The target is a heavy-metal-associated domain-containing protein from Micrococcaceae, possibly a single domain of the full protein.

Target sequence: MGNNVTLKIEGMTCGHCVTSVTKELTTVPGVSNVEVFLLAGGTSTATLNASTPLENAVLEAAVTDAGFTLVSVDA

Starting nanobody (VHH), numbered sequentially along the chain: QVQLVESGGGSAQPGGSLRLSCAVSGSTSSIRNAGWFRQAPGKQRELVARIYRRADVTNYADSVKGRFTISRDNGWNTVYLQSNSLKPEDSAVYYCNVRTLDEATRIIDDYWGQGTQVTVSS

Folding the sequences together gives this model.
């Protein structure tokens, strides 16, 4: 059974931002069903399912490499 | 733009080792992460390992943890996969992947090499 994970992300301003962060998160092993709720200029939310334990460091690296800032992870 | 050329594939016996290399040419300053994927006949391409620019964080598929190590040189000109304790189920075409970020557009682009065959005999 997978866990639902919610990420709070800052720095997202446009549709390309959603595509890029989705691409990076989906590549993390065990991640599925990535959905991004963009709030341009504020704190956006990404939700995903994790079929394996995820390291916060990997999630942070993926979000940072997409060009944004990971504020929190709620699992 | 970047271009990728894999090398180091070939045949190995079970328990053996191969070191795969991915030569990266072009504009490497935009690279944010790199990875190795593999695809066996009749299977979907799967992530083997990925290394991120941030703090050189690494991630591995469960099937290769403890046996494979991804690394890169300081300038992202070469990405390596040290593949130890090889098993017949590791036989596949291995592909290098690099992702770049265009800071102006926030678009992430994927670049792929041509693939290199790894065959582990029984």
């Amino acid at each position: 059974m997978g866990n639902n994970v919610t990420l709070k992300i800052e720095g997202m301003t446009c549709g390309h931002c959603v595509t890029s962060v989705t691409k990076e998160l989906t590549t993390v092993p065990g991640v599925s069903n990535v959905e991004v709720f963009l709030l341009a200029g504020g704190t956006s939310t990404a939700t995903l399912n994790a079929s394996t334990p995820l390291e916060n460091a990997v999630l942070e690296a993926a979000v940072t490499d997409a060009g944004f800032t990971l504020v929190s992870v709620d699992a | 733009q970047v271009q990728l050329v894999e090398s180091g594939g070939g045949s190995a016996q079970p328990g053996g080792s191969l070191r795969l290399s991915c030569a990266v040419s072009g504009s490497t300053s935009s690279i944010r992460n790199a990875g190795w994927f593999r695809q066996a006949p009749g299977k979907q391409r799967e992530l083997v390992a990925r290394i991120y620019r941030r703090a050189d964080v690494t991630n591995y598929a469960d099937s290769v943890k403890g046996r494979f190590t991804i690394s890169r040189d300081n300038g992202w000109n070469t990405v390596y996969l040290q593949s130890n304790s090889l098993k017949p189920e590791d036989s596949a075409v291995y592909y290098c992947n690099v992702r770049t970020l265009d800071e102006a557009t926030r678009i992430i682009d994927d670049y792929w090499g041509q693939g290199t065959q790894v065959t582990v005999s029984s």

Nothing here rests on a binding measurement; every structure and every outcome is a computed prediction.

## Round 1: positions 54 and 110

The nanobody receives R54→P in CDR2 and D110→V in CDR3, and the model makes it far less likely to bind than the starting design. Originally, R54 lies against the target's E60, A61 and T64 and forms a salt bridge with E60, while D110 pairs with the target's K23. Neither proline nor valine can supply such a charge pair, and proline also restricts the loop backbone. The variant has no reliable pose, and the loss cannot be assigned to either edit alone. Both are dropped.

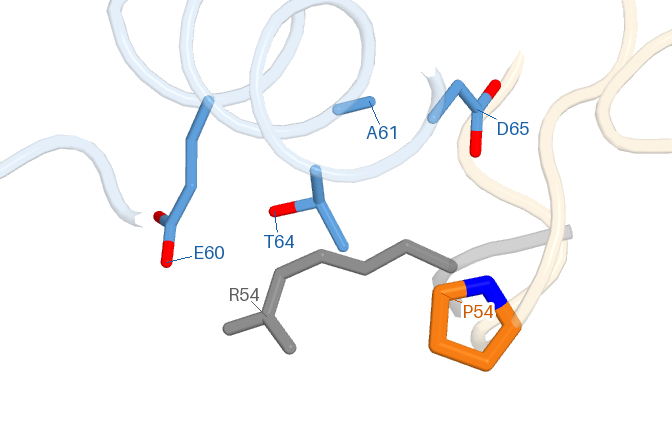
R54→P near the target's E60, A61, T64 and D65, with the old side chain in gray, the new one in orange and target residues in blue. The close-ups each come from a single predicted structure, whose polar contacts are dashed; only those that persist from model to model count as bonds in the text.

## Round 2: positions 55 and 108

With A55→L in CDR2 and I108→L in CDR3, predicted affinity is higher than for the starting design. Position 55 makes no lasting contact with the target as either residue. I108 rests on the target's S20, K23 and A66, and its backbone hydrogen-bonds to S20 and K23. L108 trades the A66 contact for E24 and retains the backbone bond to K23. Elsewhere, the binder's R53 gains a backbone hydrogen bond to the target's D65, and R99 loses its bond to the backbone of K23.

Leucine branches farther from the backbone than isoleucine and may fit this helix face better, although the edits are not tested separately. Both are carried forward.

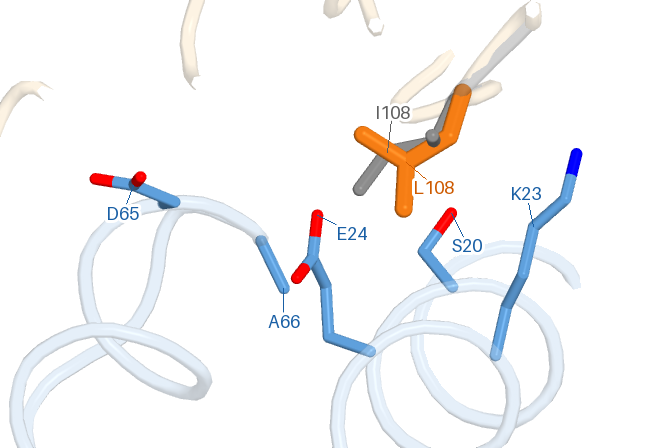
I108→L beside the target's S20, K23, E24, D65 and A66.

## Round 3: position 54

R54→L is inferior by the score to the best design so far. Leucine still touches the target's E60 and A61, but the salt bridge to E60, the T64 contact and the backbone hydrogen bond to D65 disappear. The binder's R32 and R53 also lose hydrogen bonds to D65, and R106 loses contact with the target's F68. Arginine probably suits this site because its long stem lies along the helix while its charged tip reaches the glutamate. R54 stays.

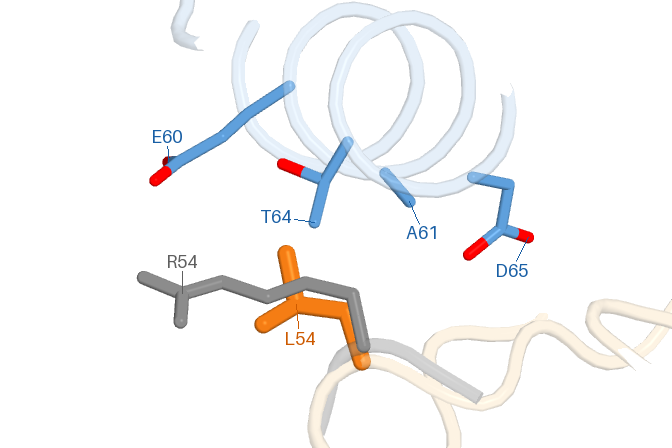
R54→L with the target's E60, A61, T64 and D65.

## Round 4: position 52

The predicted effect of Y52→W, in CDR2, is strongly negative. The tyrosine sits against A61, A62 and D65 on a target helix, where the small alanine side chains let a ring approach closely. With tryptophan, the model cannot place the nanobody with confidence. The larger ring system may be too bulky for that close fit, and it lacks the tyrosine hydroxyl. The edit is discarded.

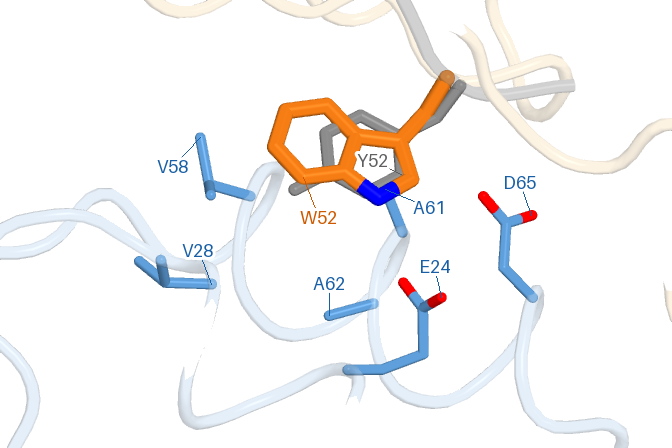
Y52→W among the target's E24, V28, V58, A61, A62 and D65.

## Round 5: positions 57 and 110

Combining V57→Y in CDR2 with D110→E is predicted to be very harmful, and no dependable pose emerges. In the best design so far, V57 makes a compact hydrophobic contact with the target's V58 and A61, and D110 forms its salt bridge with K23. Tyrosine could crowd the first site, while glutamate keeps the charge at the second but moves it farther out. Either or both could be responsible, so the more conservative edit cannot be assumed harmless. Neither is kept.

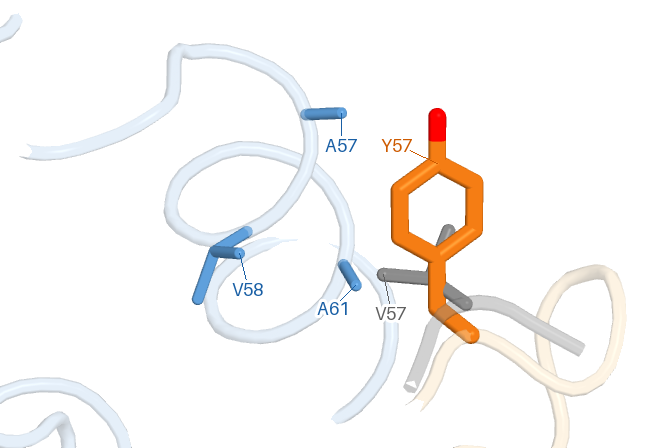
V57→Y next to the target's A57, V58 and A61.

## Round 6: position 106

R106→G, in CDR3, leaves the design less likely to bind, by the model. Arginine lies against the target's C17 and F68 and hydrogen-bonds to the backbone of G67. Glycine preserves only the bond from its own backbone to the target's S20, and the binder's R32 and R53 lose their hydrogen bonds to D65. Removing the side chain presumably uncovers the C17 and F68 patch and may loosen the loop. The design keeps R106 after this round.

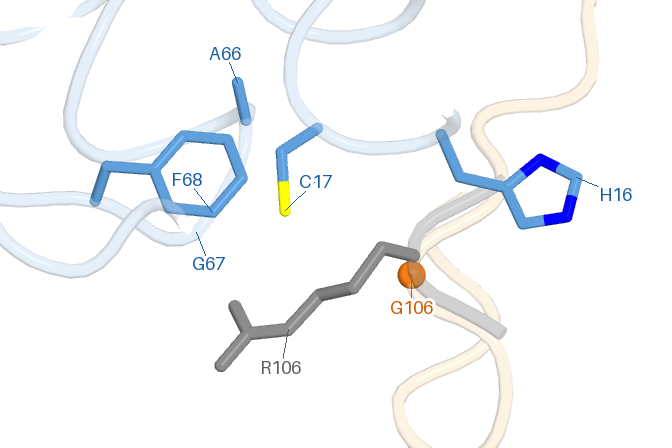
R106→G with the target's H16, C17, A66, G67 and F68.

## Round 7: positions 52 and 99

Predicted affinity is much lower when Y52→N is paired with R99→Y in CDR3. Asparagine offers little of the ring surface that Y52 lays on the target's A61, A62 and D65. R99 forms a salt bridge with the target's E24, hydrogen-bonds to T27 and leans on K23, despite the nearby like charge. Tyrosine cannot reproduce that salt bridge. The variant's placement is too uncertain to show new contacts, and the share of each edit is unknown. Both are rejected.

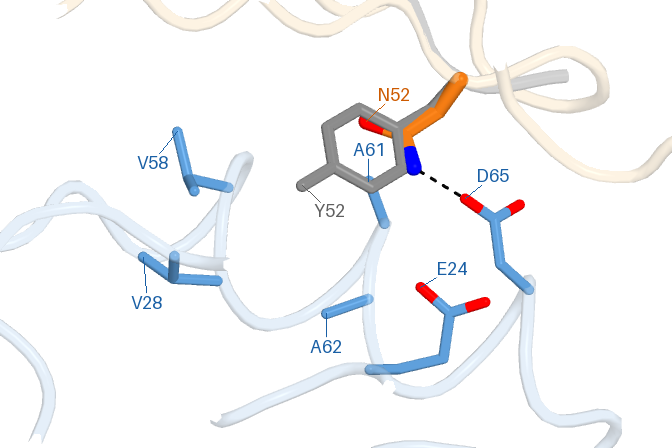
Y52→N near the target's E24, V28, V58, A61, A62 and D65.

## Round 8: positions 32 and 101

R32→V in CDR1 together with L101→F in CDR3 is far inferior by the score. R32 contacts the target's D65 and hydrogen-bonds to the backbone of T64 and D65, which a valine side chain cannot do. L101 only grazes the target's D65, A66 and G67, and it is unclear whether a ring has room there. Lost hydrogen bonds and crowding are both plausible causes, but the model finds no trustworthy pose and the edits are not separated. Neither goes forward.

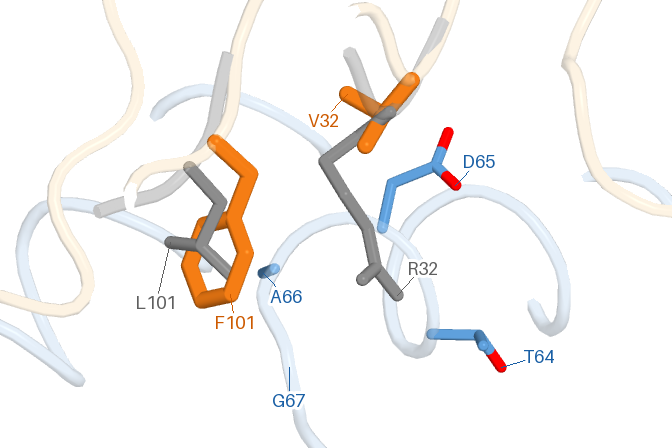
L101→F and R32→V with the target's T64, D65, A66 and G67.

## Round 9: position 50

On its own, R50→G in CDR2 has a large negative predicted effect, leaving no credible pose. The arginine's only contact in the best design so far is with the target's T27, which hardly explains a loss of this size. Its positive charge may complement the nearby acidic surface, or its side chain may support neighbouring binder residues. Glycine would do neither, so R50 is retained.

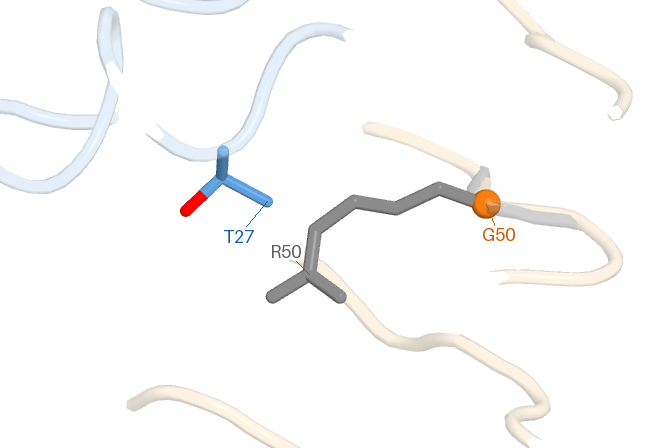
R50→G near the target's T27, with the variant laid onto the earlier design's pose.

## Round 10: positions 52 and 99

A design carrying Y52→W and R99→F is much less likely to bind, by the model, and again cannot be positioned reliably. Phenylalanine can form neither the arginine's salt bridge to the target's E24 nor its hydrogen bond to T27. However, Y52→W, at the contact with the target's A61, A62 and D65, already causes a large predicted loss by itself. This pair therefore says little about position 99, and both edits are set aside.

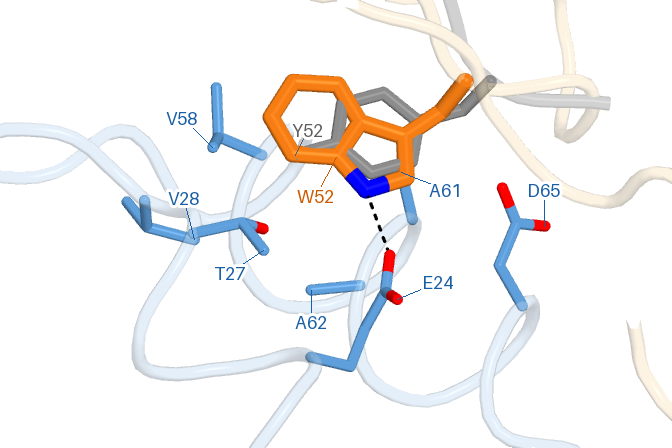
Y52→W with the target's E24, T27, V28, V58, A61, A62 and D65.

## Round 11: position 106

R106→K is predicted to be helpful. Lysine keeps the contacts with the target's C17 and F68 and the backbone hydrogen bond to S20. It gives up the arginine's bond to the backbone of G67, and the binder's R32 loses its bond to the backbone of D65. The contacts do not account for the gain, though a slimmer, still positive side chain may settle more easily on this patch. K106 joins L55 and L108 in the best design so far.

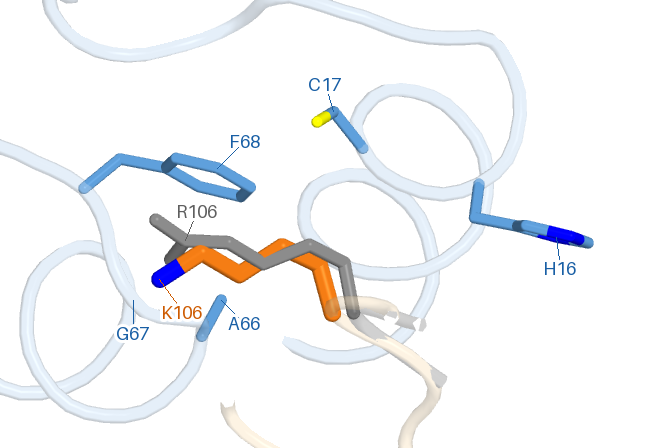
R106→K beside the target's H16, C17, A66, G67 and F68.

## Round 12: position 108

After L108→M, the design is superior by the score. Both residues make backbone hydrogen bonds to the target's S20 and K23 and rest against S20 and E24, but methionine reaches A66 in place of packing against K23. The binder's R32 and R99 also regain hydrogen bonds to the target backbone, at D65 and K23 respectively.

A flexible, unbranched side chain seems well suited to spanning the gap between the target's helices, touching E24 as leucine does and A66 as isoleucine does. M108 is carried forward.

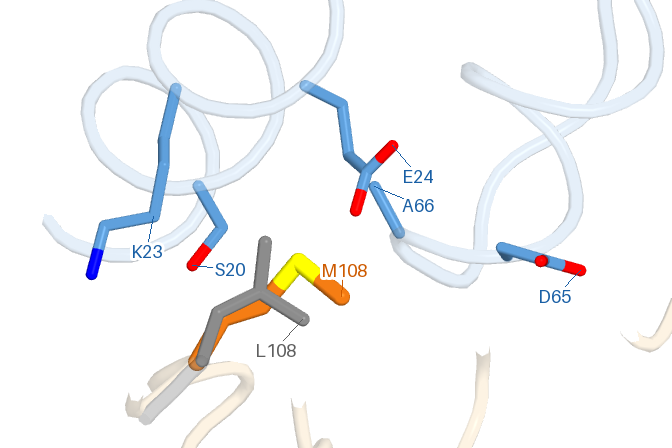
L108→M among the target's S20, K23, E24, D65 and A66.

## Round 13: position 54

R54→L, now made alongside K106 and M108, gives lower predicted affinity than the best design so far. As in round 3, leucine touches the target's E60 and A61 but loses the salt bridge, the T64 contact and the backbone bond to D65. The binder's R53 also loses its bond to D65, and a contact gained between the binder's N59 and the target's P29 does not compensate. The same result in a second background strengthens the case for arginine, which stays.

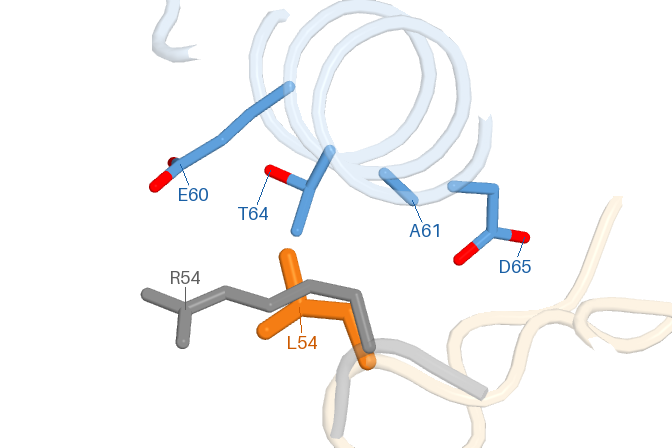
R54→L against the target's E60, A61, T64 and D65.

## Round 14: position 99

R99→M is predicted to be severely harmful, with no well-defined pose. Arginine here pairs with the target's E24, lies along K23, and hydrogen-bonds to T27 and the K23 backbone. Methionine offers a long, flexible chain without the charge or the hydrogen-bond donors. This edit isolates position 99 and suggests that the polar tip is what matters, consistent with the poor predictions for the pairs containing tyrosine or phenylalanine here. R99 remains.

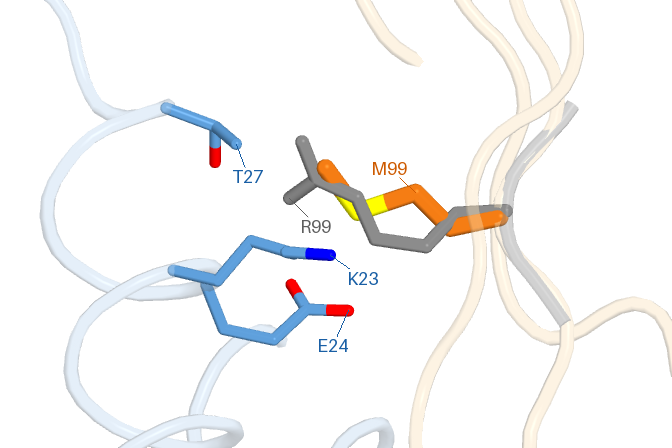
R99→M with the target's K23, E24 and T27.

## Round 15: position 33

With N33→T in CDR1, the model rates the nanobody far less likely to bind. Asparagine hydrogen-bonds to the target's E24 and D65, linking acidic residues on separate helices. Threonine merely touches D65. The binder's R32 also loses its bond to the D65 backbone, although N59 picks up the target's P29. Threonine is polar too, but its shorter, branched side chain apparently cannot reach as the amide does. The edit is not kept.

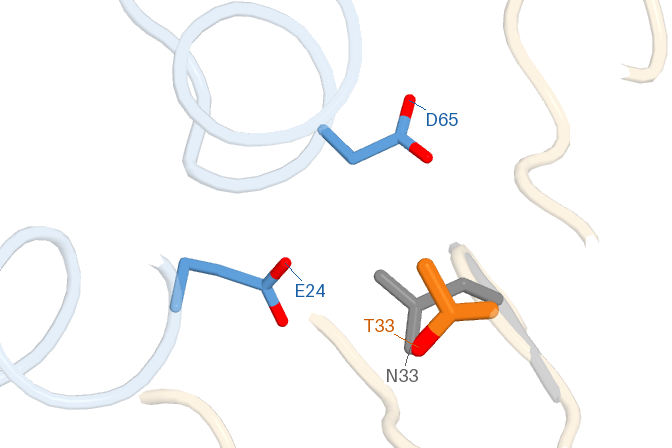
N33→T near the target's E24 and D65.

## Round 16: position 106

The predicted effect of K106→Y is negative. Tyrosine keeps the same contacts with the target's C17 and F68 and the same backbone bond to S20, while the binder's R54 loses its packing against E60. The local contacts do not explain the decline. Since both lysine and arginine have served well here, positive charge or flexibility may matter beyond simply covering the patch. K106 is retained.

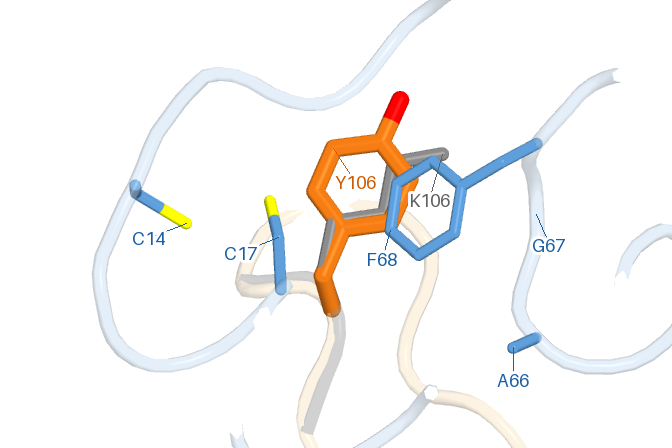
K106→Y beside the target's C14, C17, A66, G67 and F68.

## Round 17: position 106

K106→G makes predicted affinity much lower. The backbone bond to the target's S20 survives, but the contacts with C17 and F68 vanish. The binder's R54 also loses its backbone bond to D65, and L101 comes away from A66. As in round 6, the side chain appears to help seat the wider interface, and glycine is rejected.

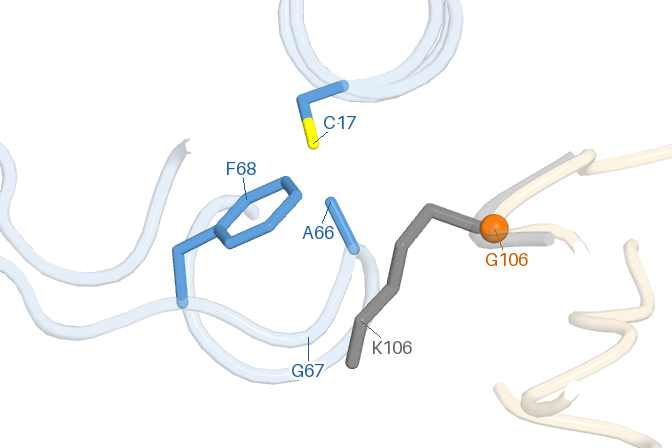
K106→G with the target's C17, A66, G67 and F68.

## The best design

The best design overall is the one from round 12, which differs from the start by A55→L, R106→K and I108→M. By the model it is far more likely to bind than the starting nanobody, and its interface is predicted with confidence.

Final sequence: QVQLVESGGGSAQPGGSLRLSCAVSGSTSSIRNAGWFRQAPGKQRELVARIYRRLDVTNYADSVKGRFTISRDNGWNTVYLQSNSLKPEDSAVYYCNVRTLDEATKIMDDYWGQGTQVTVSS

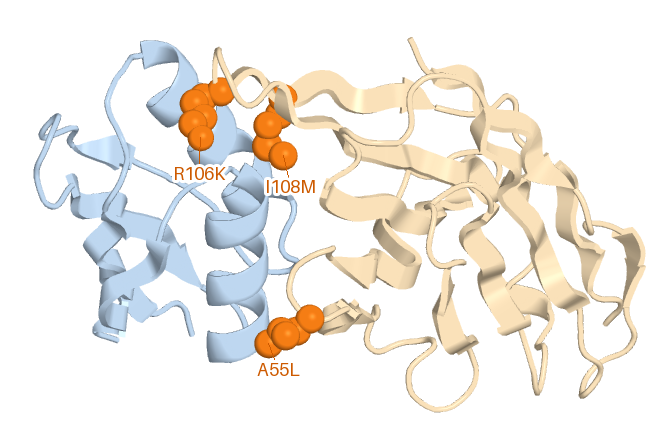
The whole final complex, with the target in pale blue, the binder in pale orange and the side chains that differ from the start as orange spheres.

## What this target wants from a binder

The predictions favor precise polar partners for the target's acidic residues: N33 bridging E24 and D65, R99 reaching E24 and T27, and R54 pairing with E60. They also favor keeping R50, which in the final model forms a salt bridge with E24, and the Y52 ring against the target's V58, A61, A62 and D65.

In CDR3, long and flexible side chains fare best. Lysine is preferred at 106, over the target's C17 and F68, and methionine at 108, between S20, E24 and A66. The binder's R32, V57, L101 and D110 are reasonable to keep, but they are changed only in paired edits, so their individual importance is unresolved. L55 has no demonstrated benefit of its own.

The predictions argue against hydrophobic replacements for R54 or R99, tryptophan at 52, threonine at 33, tyrosine at 106, and glycine at 50 or 106. The edits they reward are conservative ones that adjust side-chain shape while preserving the salt bridges and the N33 hydrogen bonds.